# Minibinder design against a Helicobacter HxlR-type protein

The target is an HTH hxlR-type domain-containing protein from an unclassified Helicobacter, or possibly one domain of it: MKKEQITNSHCPIGIFSRIFNDRWKLYIVFNIMDSKKRFKVLCDIFNPHMTQKTLSVKLKELEEEGIIAREVYAEVPPRVEYGLTPRGQTLIPIIKQIHAWGTAQYKDFEGNLSHCFVKKD

The starting minibinder has 80 residues: SKEEIDEALERIENKLDEIMIAFMENEDSLFKALVKMYGLSEEEQDYLKNNEIDLYEFMEEALDKYEKEYKKLIKLKKKQ

This is the structural model for those sequences.
């Protein structure tokens, strides 16, 4: 009946919720799933809604969970981008379904939607 | 010139990457990166260690500093 009564870390739904314990992590994954991005680019995407400090902490947490990885380019000084790991890539169809569901719900109310912080440039 | 501004913008982006690399590694690496960026002496470093500074606040201050510099350069570039 209700899944809330089995809310522990071993429930398959609970595993997802523990990793994605706030909306910012999903927004980050959504914004890097098509291409890797540099920290400054991500800062610009989320400004002013998420501080640079918060973004840095969320990136660290996502890396620790194995969802994203840094790619360090051998330059002087080194340049770094953030992208999805193979494990993180398995989330892409899930995130697309979440987006589609949300789009359907919001159109029923007002028809006003944001681009989930994606920069069109 | 626009070329000089673009080079300065890239240098700031590289500094942000350096902070993130160090932060993602560990607290000691982050402290060392911030010390280097501010040009702190050994005496200043010892002072910060002995007074238990909030390392995340130090990082936030550095990130904000570079963001402000970045915005100033973008505004200057638009005047070119």
């Amino acid at each position: 009946m209700k899944k809330e009564q089995i809310t522990n870390s071993h429930c398959p739904i609970g595993i997802f919720s523990r990793i994605f314990n706030d909306r910012w992590k999903l927004y980050i994954v959504f914004n890097i799933m098509d291409s890797k991005k540099r920290f400054k680019v991500l800062c610009d995407i989320f400004n002013p809604h998420m501080t640079q400090k918060t973004l840095s902490v969320k990136l660290k947490e996502l890396e620790e969970e194995g969802i994203i990885a840094r790619e360090v380019y051998a330059e002087v000084p080194p340049r770094v981008e953030y992208g999805l790991t193979p494990r993180g890539q398995t989330l892409i169809p899930i995130i697309k379904q979440i987006h589609a569901w949300g789009t359907a719900q919001y159109k029923d109310f007002e028809g006003n939607l944001s681009h989930c912080f994606v920069k069109k440039d | 010139s626009k070329e000089e501004i673009d080079e300065a913008l890239e240098r700031i982006e590289n500094k942000l990457d350096e902070i993130m690399i160090a932060f993602m590694e560990n607290e000691d690496s982050l402290f060392k990166a911030l010390v280097k960026m501010y040009g702190l002496s050994e005496e200043e470093q010892d002072y910060l260690k002995n007074n238990e500074i909030d390392l995340y606040e130090f990082m936030e201050e550095a990130l904000d500093k570079y963001e402000k510099e970045y915005k100033k350069l973008i505004k200057l570039k638009k005047k070119q």

The site on the target includes helical residues (F39, K40, D44 and a face running from Q52 to E63), strand residues (R70, R79, V80 and Y82), and loop residues such as R38 and P77. The binder meets it with helices 1 and 4.

All structures here are computed rather than measured, as is each mutation's effect on binding. Every design is made from and compared with the baseline, the best design up to that point.

## Helix 1 and the target surface from R38 to the strands

Design 1 is E13P/F23H/L63Q. In the starting binder, E13 forms a salt bridge with target R38 and rests against K40, F23 lies across target S56, V57 and K60, and L63 meets target Q52. Predicted binding is greatly reduced, and no reliable complex emerges. Proline may disrupt helix 1, while the other mutations remove hydrophobic surface, but their effects cannot be separated here.

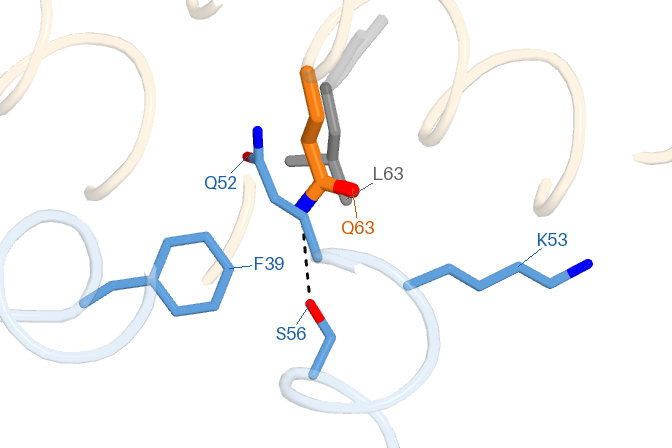
L63Q with target F39, Q52, K53 and S56, showing the old side chain in gray, the new one in orange and target residues in blue. Dashes in these pictures mark polar contacts in a single prediction; some don't hold up in repeat predictions, and the text doesn't count them.

Design 2 makes the single mutation I21S. Binder I21 sits against target V80 and has a backbone hydrogen bond to target R70. The result is a large reduction in predicted binding, with the binder's placement left uncertain. Serine is small and polar, so this version of the binder probably depends on the hydrophobic contact that isoleucine supplies.

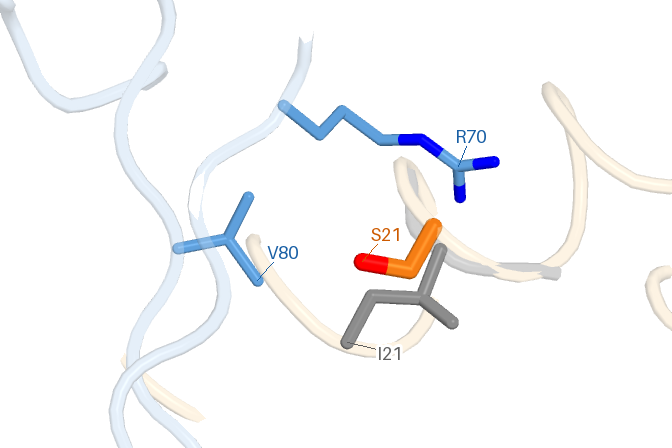
I21S overlaid on the earlier pose, with target R70 and V80.

Design 3 takes F23H alone, replacing the binder ring that covers target S56, V57 and K60. Predicted binding is reduced. H23 stays against target S56 and K60 and adds a hydrogen bond to the S56 backbone, but loses V57. Elsewhere, binder E67 trades its salt bridge with target K40 for a hydrogen bond to target Q52. The smaller, more polar ring seems to cover this helical face less well.

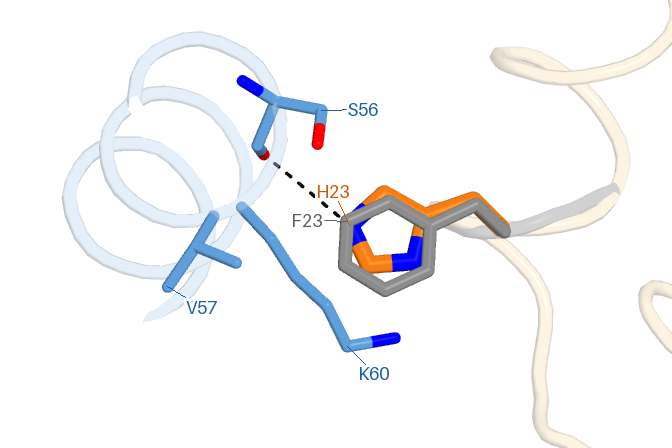
F23H beside target S56, V57 and K60.

In design 4, E13W replaces the binder glutamate that pairs with target R38 and touches K40. Predicted binding falls sharply, and the model gives no dependable pose. The bulky, rigid indole may fit poorly between these long target side chains, though there are no contacts to confirm it.

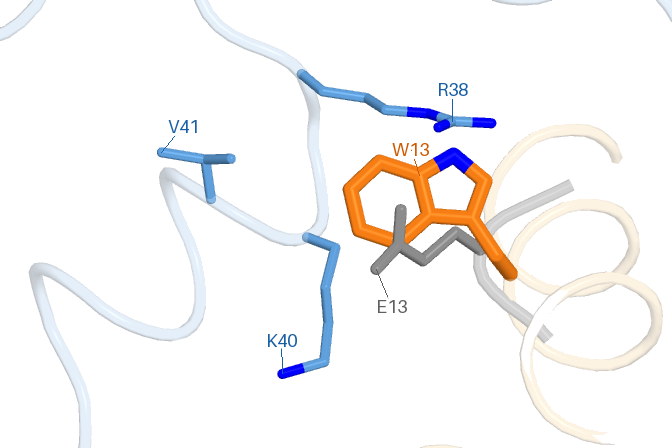
E13W placed on the earlier pose, near target R38, K40 and V41.

Design 5 is N14E, at a binder residue that hydrogen-bonds to target R38 and leans on P77. This greatly reduces predicted binding and leaves the complex unresolved. An acid beside an arginine might look attractive, but binder E10, E13 and D17 already surround target R38. A short, neutral amide plausibly fits better than another negative charge.

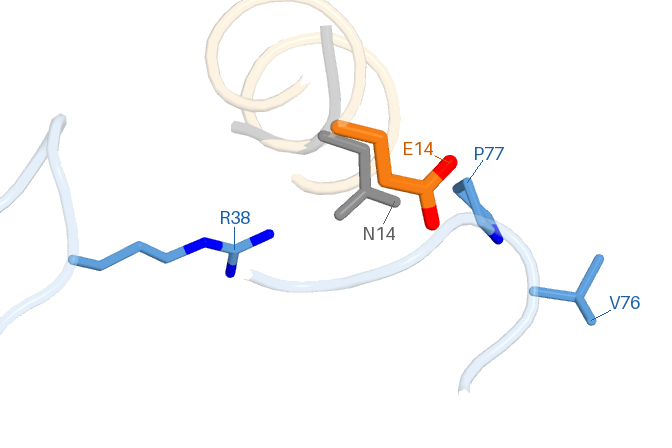
N14E overlaid on the earlier pose, with target R38, V76 and P77.

Design 6, I21D, puts an acid in place of the binder isoleucine next to target V80 and R70. Predicted binding is much reduced, with no trustworthy pose. Any attraction to target R70 apparently fails to repay the cost of swapping a hydrophobic contact with V80 for a charged group.

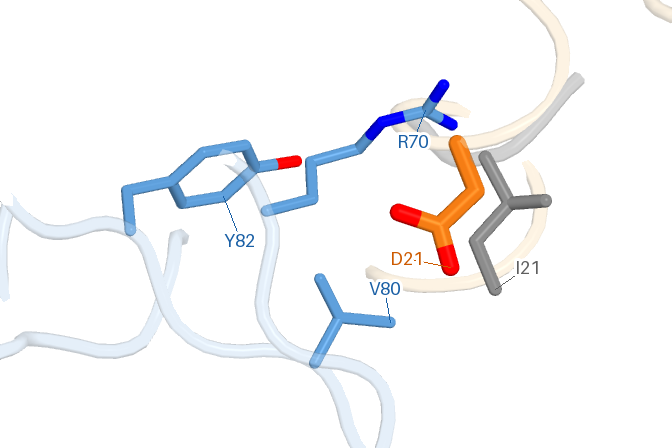
I21D set on the earlier pose, with target R70, V80 and Y82.

Design 7 carries L16N/M20V. Binder L16 lies along target K40, and M20 reaches target F39 and S56. The pair strongly reduces predicted binding, and the binder cannot be placed with confidence. Both mutations trim hydrophobic surface from the middle of helix 1, a possible cause that cannot be assigned to either alone.

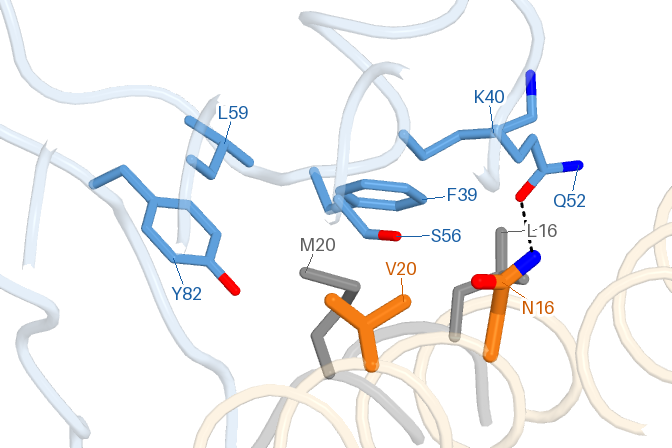
L16N/M20V among target F39, K40, Q52, S56, L59 and Y82.

## Target K53, F39 and V80

Design 8 is Y56E in binder helix 4, where the tyrosine rests on target K53. Predicted binding is improved, and Y56E joins the baseline. E56 still lies against target K53, and binder M24 gains contact with target Y82. A negative side chain probably complements the lysine better, although no salt bridge between them is modelled.

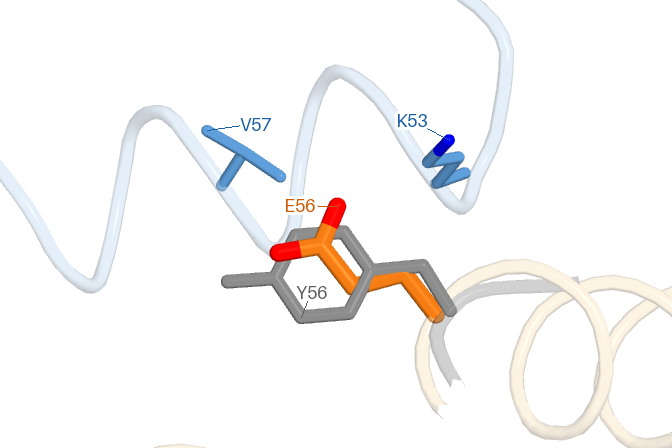
Y56E with target K53 and V57.

Design 9 adds L16Q/I21S, at binder residues that touch target K40 and V80 respectively. Against the new baseline, predicted binding is reduced. Q16 only grazes target F39, K40 and Q52, S21 hydrogen-bonds to target R70, and binder D17 loses its packing against target R38. In this setting, the polar contacts seem not to make up for the lost packing.

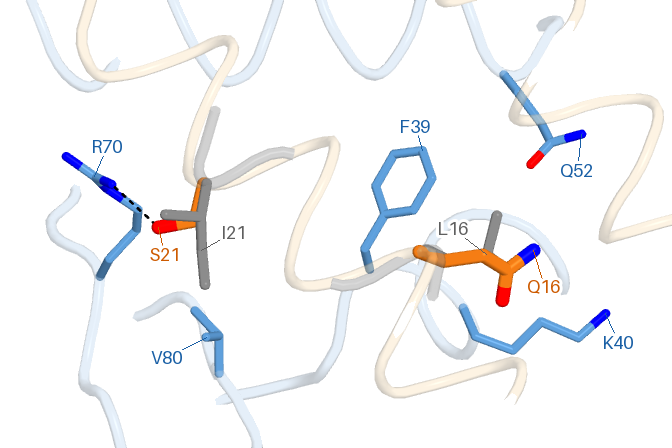
L16Q/I21S with target F39, K40, Q52, R70 and V80.

Design 10, I21Y/Y70G, enlarges the binder side chain on target V80 and removes the one on target K40. A large drop in predicted binding follows, without a reliable complex. Tyrosine could crowd the target strands, and glycine both gives up a contact and tends to loosen helices. Either could be responsible.

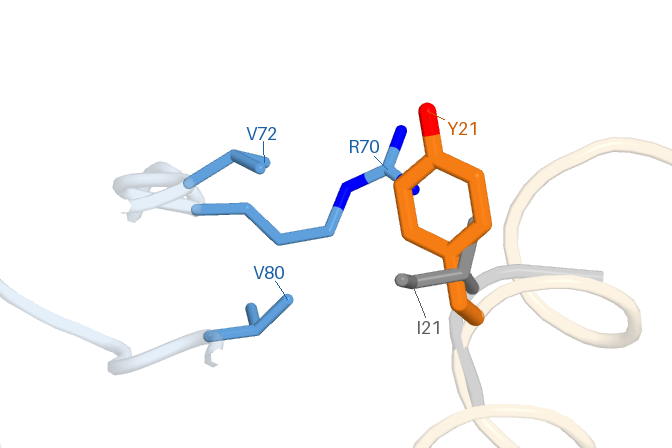
I21Y overlaid on the earlier pose, beside target R70, V72 and V80.

Design 11 is M20H/M59E. Binder M20 contacts target F39 and S56, while M59 just brushes target K53 and S56. Predicted binding is greatly reduced, and the pose is uncertain. Polar groups may be hard to accommodate where these flexible, nonpolar methionines sit, particularly beside the ring of target F39.

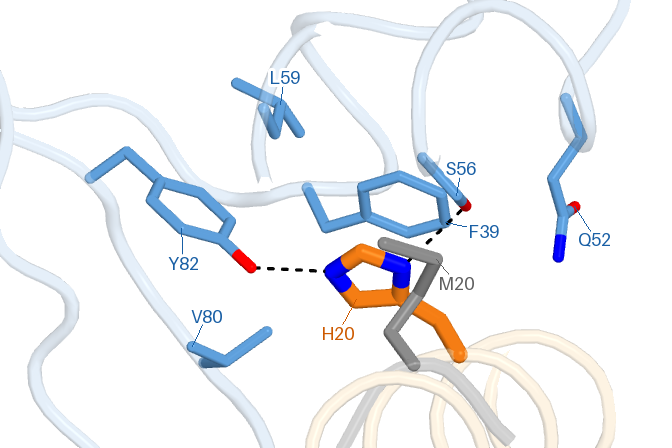
M20H among target F39, Q52, S56, L59, V80 and Y82.

## The target's Q52 to E63 helix and R38

Design 12 introduces M24Y/E67H. In the baseline, binder M24 nestles among target K60, E63, R70 and Y82, and E67 hydrogen-bonds to target Q52. Predicted binding drops steeply, with no convincing placement. A stiff ring may not fit the space that methionine bends into, and histidine may not replace the glutamate's hydrogen bond.

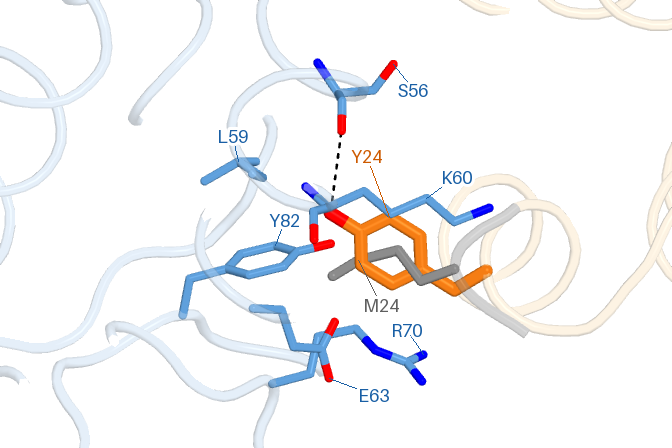
M24Y surrounded by target S56, L59, K60, E63, R70 and Y82.

In design 13, E10M/F23T changes a binder acid paired with target R38 and the ring over target S56, V57 and K60. Predicted binding is again much reduced, and new contacts cannot be assigned. Threonine presumably covers less of the target helix, consistent with F23H, but removing the salt bridge may also matter.

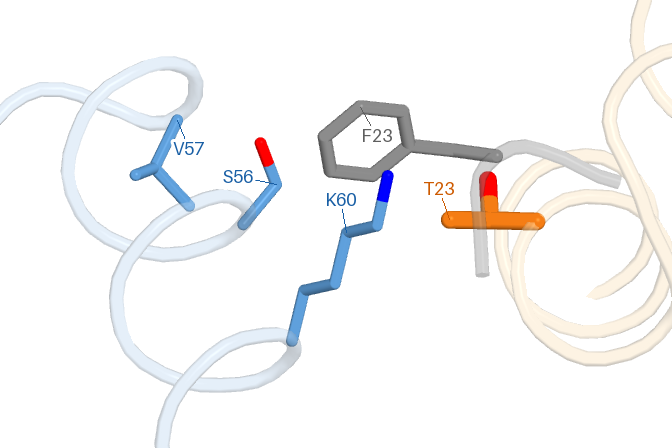
F23T facing target S56, V57 and K60.

Design 14 is E13D/M59N/E60Y. Binder E13 engages target R38 and K40, M59 skims target K53 and S56, and E60 lies against target K53. Together the mutations greatly reduce predicted binding and yield no dependable structure. Shorter reach at binder position 13 and the loss of an acid beside target K53 are both plausible causes.

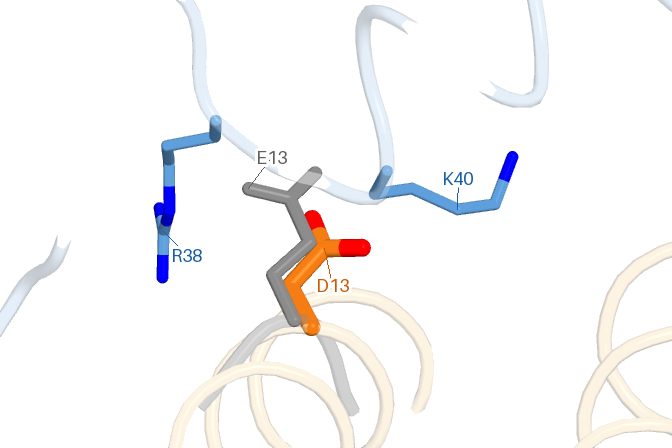
E13D with target R38 and K40.

Design 15, D64N, neutralizes a binder residue in only glancing contact with target Q52. Predicted binding is essentially unchanged, and the baseline keeps D64. N64 makes no persistent contact with the target, which suggests that this position contributes little to the interface.

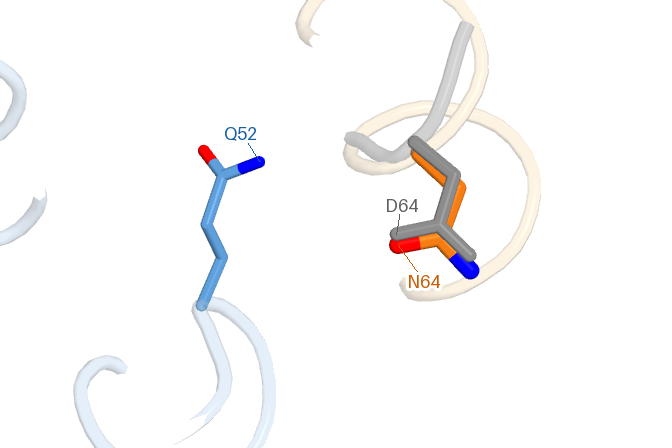
D64N near target Q52.

Design 16 combines the conservative mutations E13D/F23Y/E67Q. Binder E13 contacts target R38 and K40, F23 covers target S56, V57 and K60, and E67 bonds to target Q52. The reduction in predicted binding is large, and no pose is reliable. Shortening an acid, adding a hydroxyl and removing a charge each look modest, but all occur directly on the interface. Which matters most is unresolved.

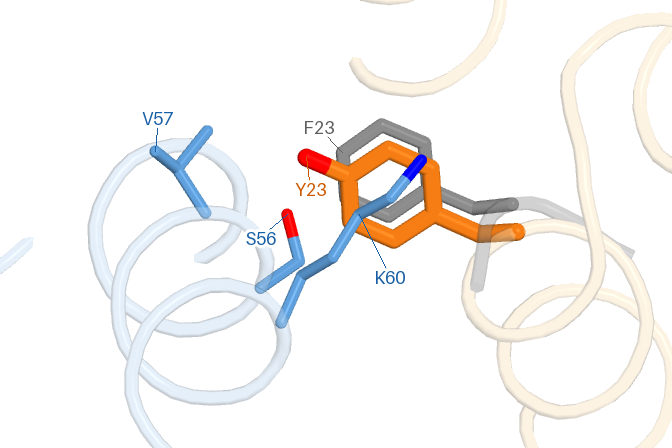
F23Y against target S56, V57 and K60.

## Helix 1 between target F39 and R70

Design 17 is M20V/E25D. Binder M20 touches target F39 and S56, and E25 forms a salt bridge with target R70. This improves predicted binding, and both mutations are carried forward. V20 keeps contact with target F39 and D25 keeps the salt bridge, while binder I21 takes over from M24 in packing against target R70. The shorter side chains may let helix 1 seat better, though neither can be credited alone. Valine is evidently tolerated here, so the loss in design 7 may reflect L16N or the different background.

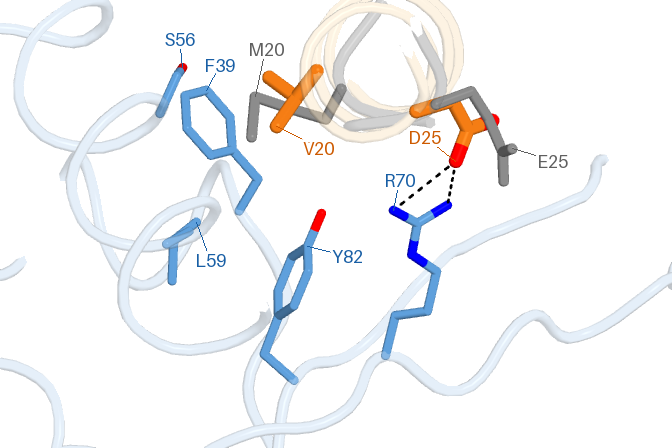
M20V/E25D with target F39, S56, L59, R70 and Y82.

Design 18 adds E13M/L16Q/I21S. Binder E13 pairs with target R38 and touches K40, L16 rests on target F39 and K40, and I21 on target R70 and V80. Predicted binding is improved, and the mutations enter the baseline. M13 lies along target R38 and K40, Q16 makes only light contact, and S21 hydrogen-bonds to target R70. Binder N14 gains a hydrogen bond to the target P77 backbone and contact with R79, and binder M24 returns to target R70.

L16Q/I21S reduces predicted binding in design 9, so context matters. Flexible methionine may suit the nonpolar stems of target R38 and K40 and help the helix settle toward the P77 loop. However, M20V/E25D is also absent from design 9, so the difference cannot be put down to E13M alone.

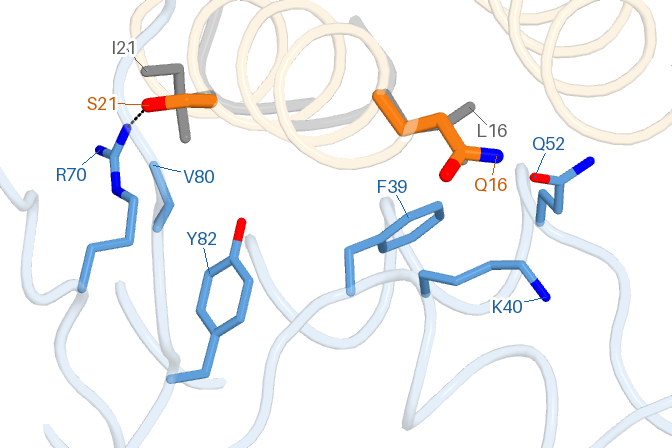
L16Q/I21S with target F39, K40, Q52, R70, V80 and Y82.

## The whole interface

Design 18 is the best overall, with predicted binding greatly improved over the start and a confidently modelled interface. It carries E13M/L16Q/M20V/I21S/E25D/Y56E.

Its sequence is: SKEEIDEALERIMNKQDEIVSAFMDNEDSLFKALVKMYGLSEEEQDYLKNNEIDLEEFMEEALDKYEKEYKKLIKLKKKQ

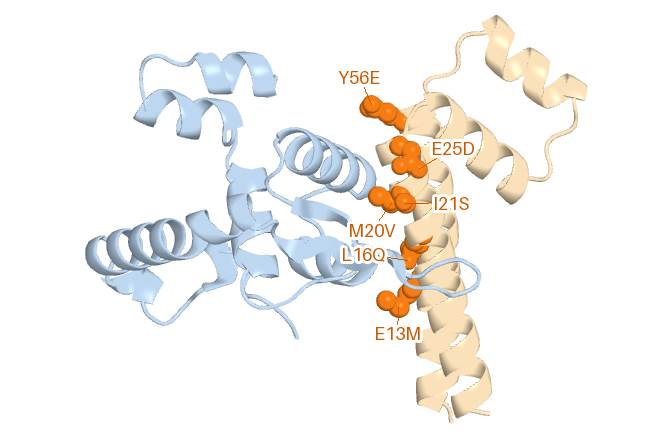
The final complex, with the target in pale blue, the binder in pale orange and side chains that differ from the start as orange spheres.

The predictions favor a binder that combines nonpolar packing with acids placed at the target's basic residues. The packing comes from binder V20 and L63 on target F39, phenylalanine at binder position 23 across target S56, V57 and K60, and a flexible methionine at 24 between the target's helix and strands. Binder E10 and D17 pair with target R38, D25 with target R70, and E67 with target K40, while binder E56, E57 and E60 gather around target K53. Several of these roles rest on modelled contacts rather than isolated mutations.

The predictions also favor keeping the neutral asparagine at binder position 14. Methionine at 13, glutamine at 16 and serine at 21 are favored as a set alongside V20 and D25, whereas isoleucine at 21 does better in the earlier backgrounds. They disfavor tryptophan at 13, glutamate at 14, aspartate at 21 and histidine at 23. With less certainty, because the evidence comes from combined mutations, they also argue against proline or aspartate at 13, threonine or tyrosine at 23, and rings at 20, 21 or 24.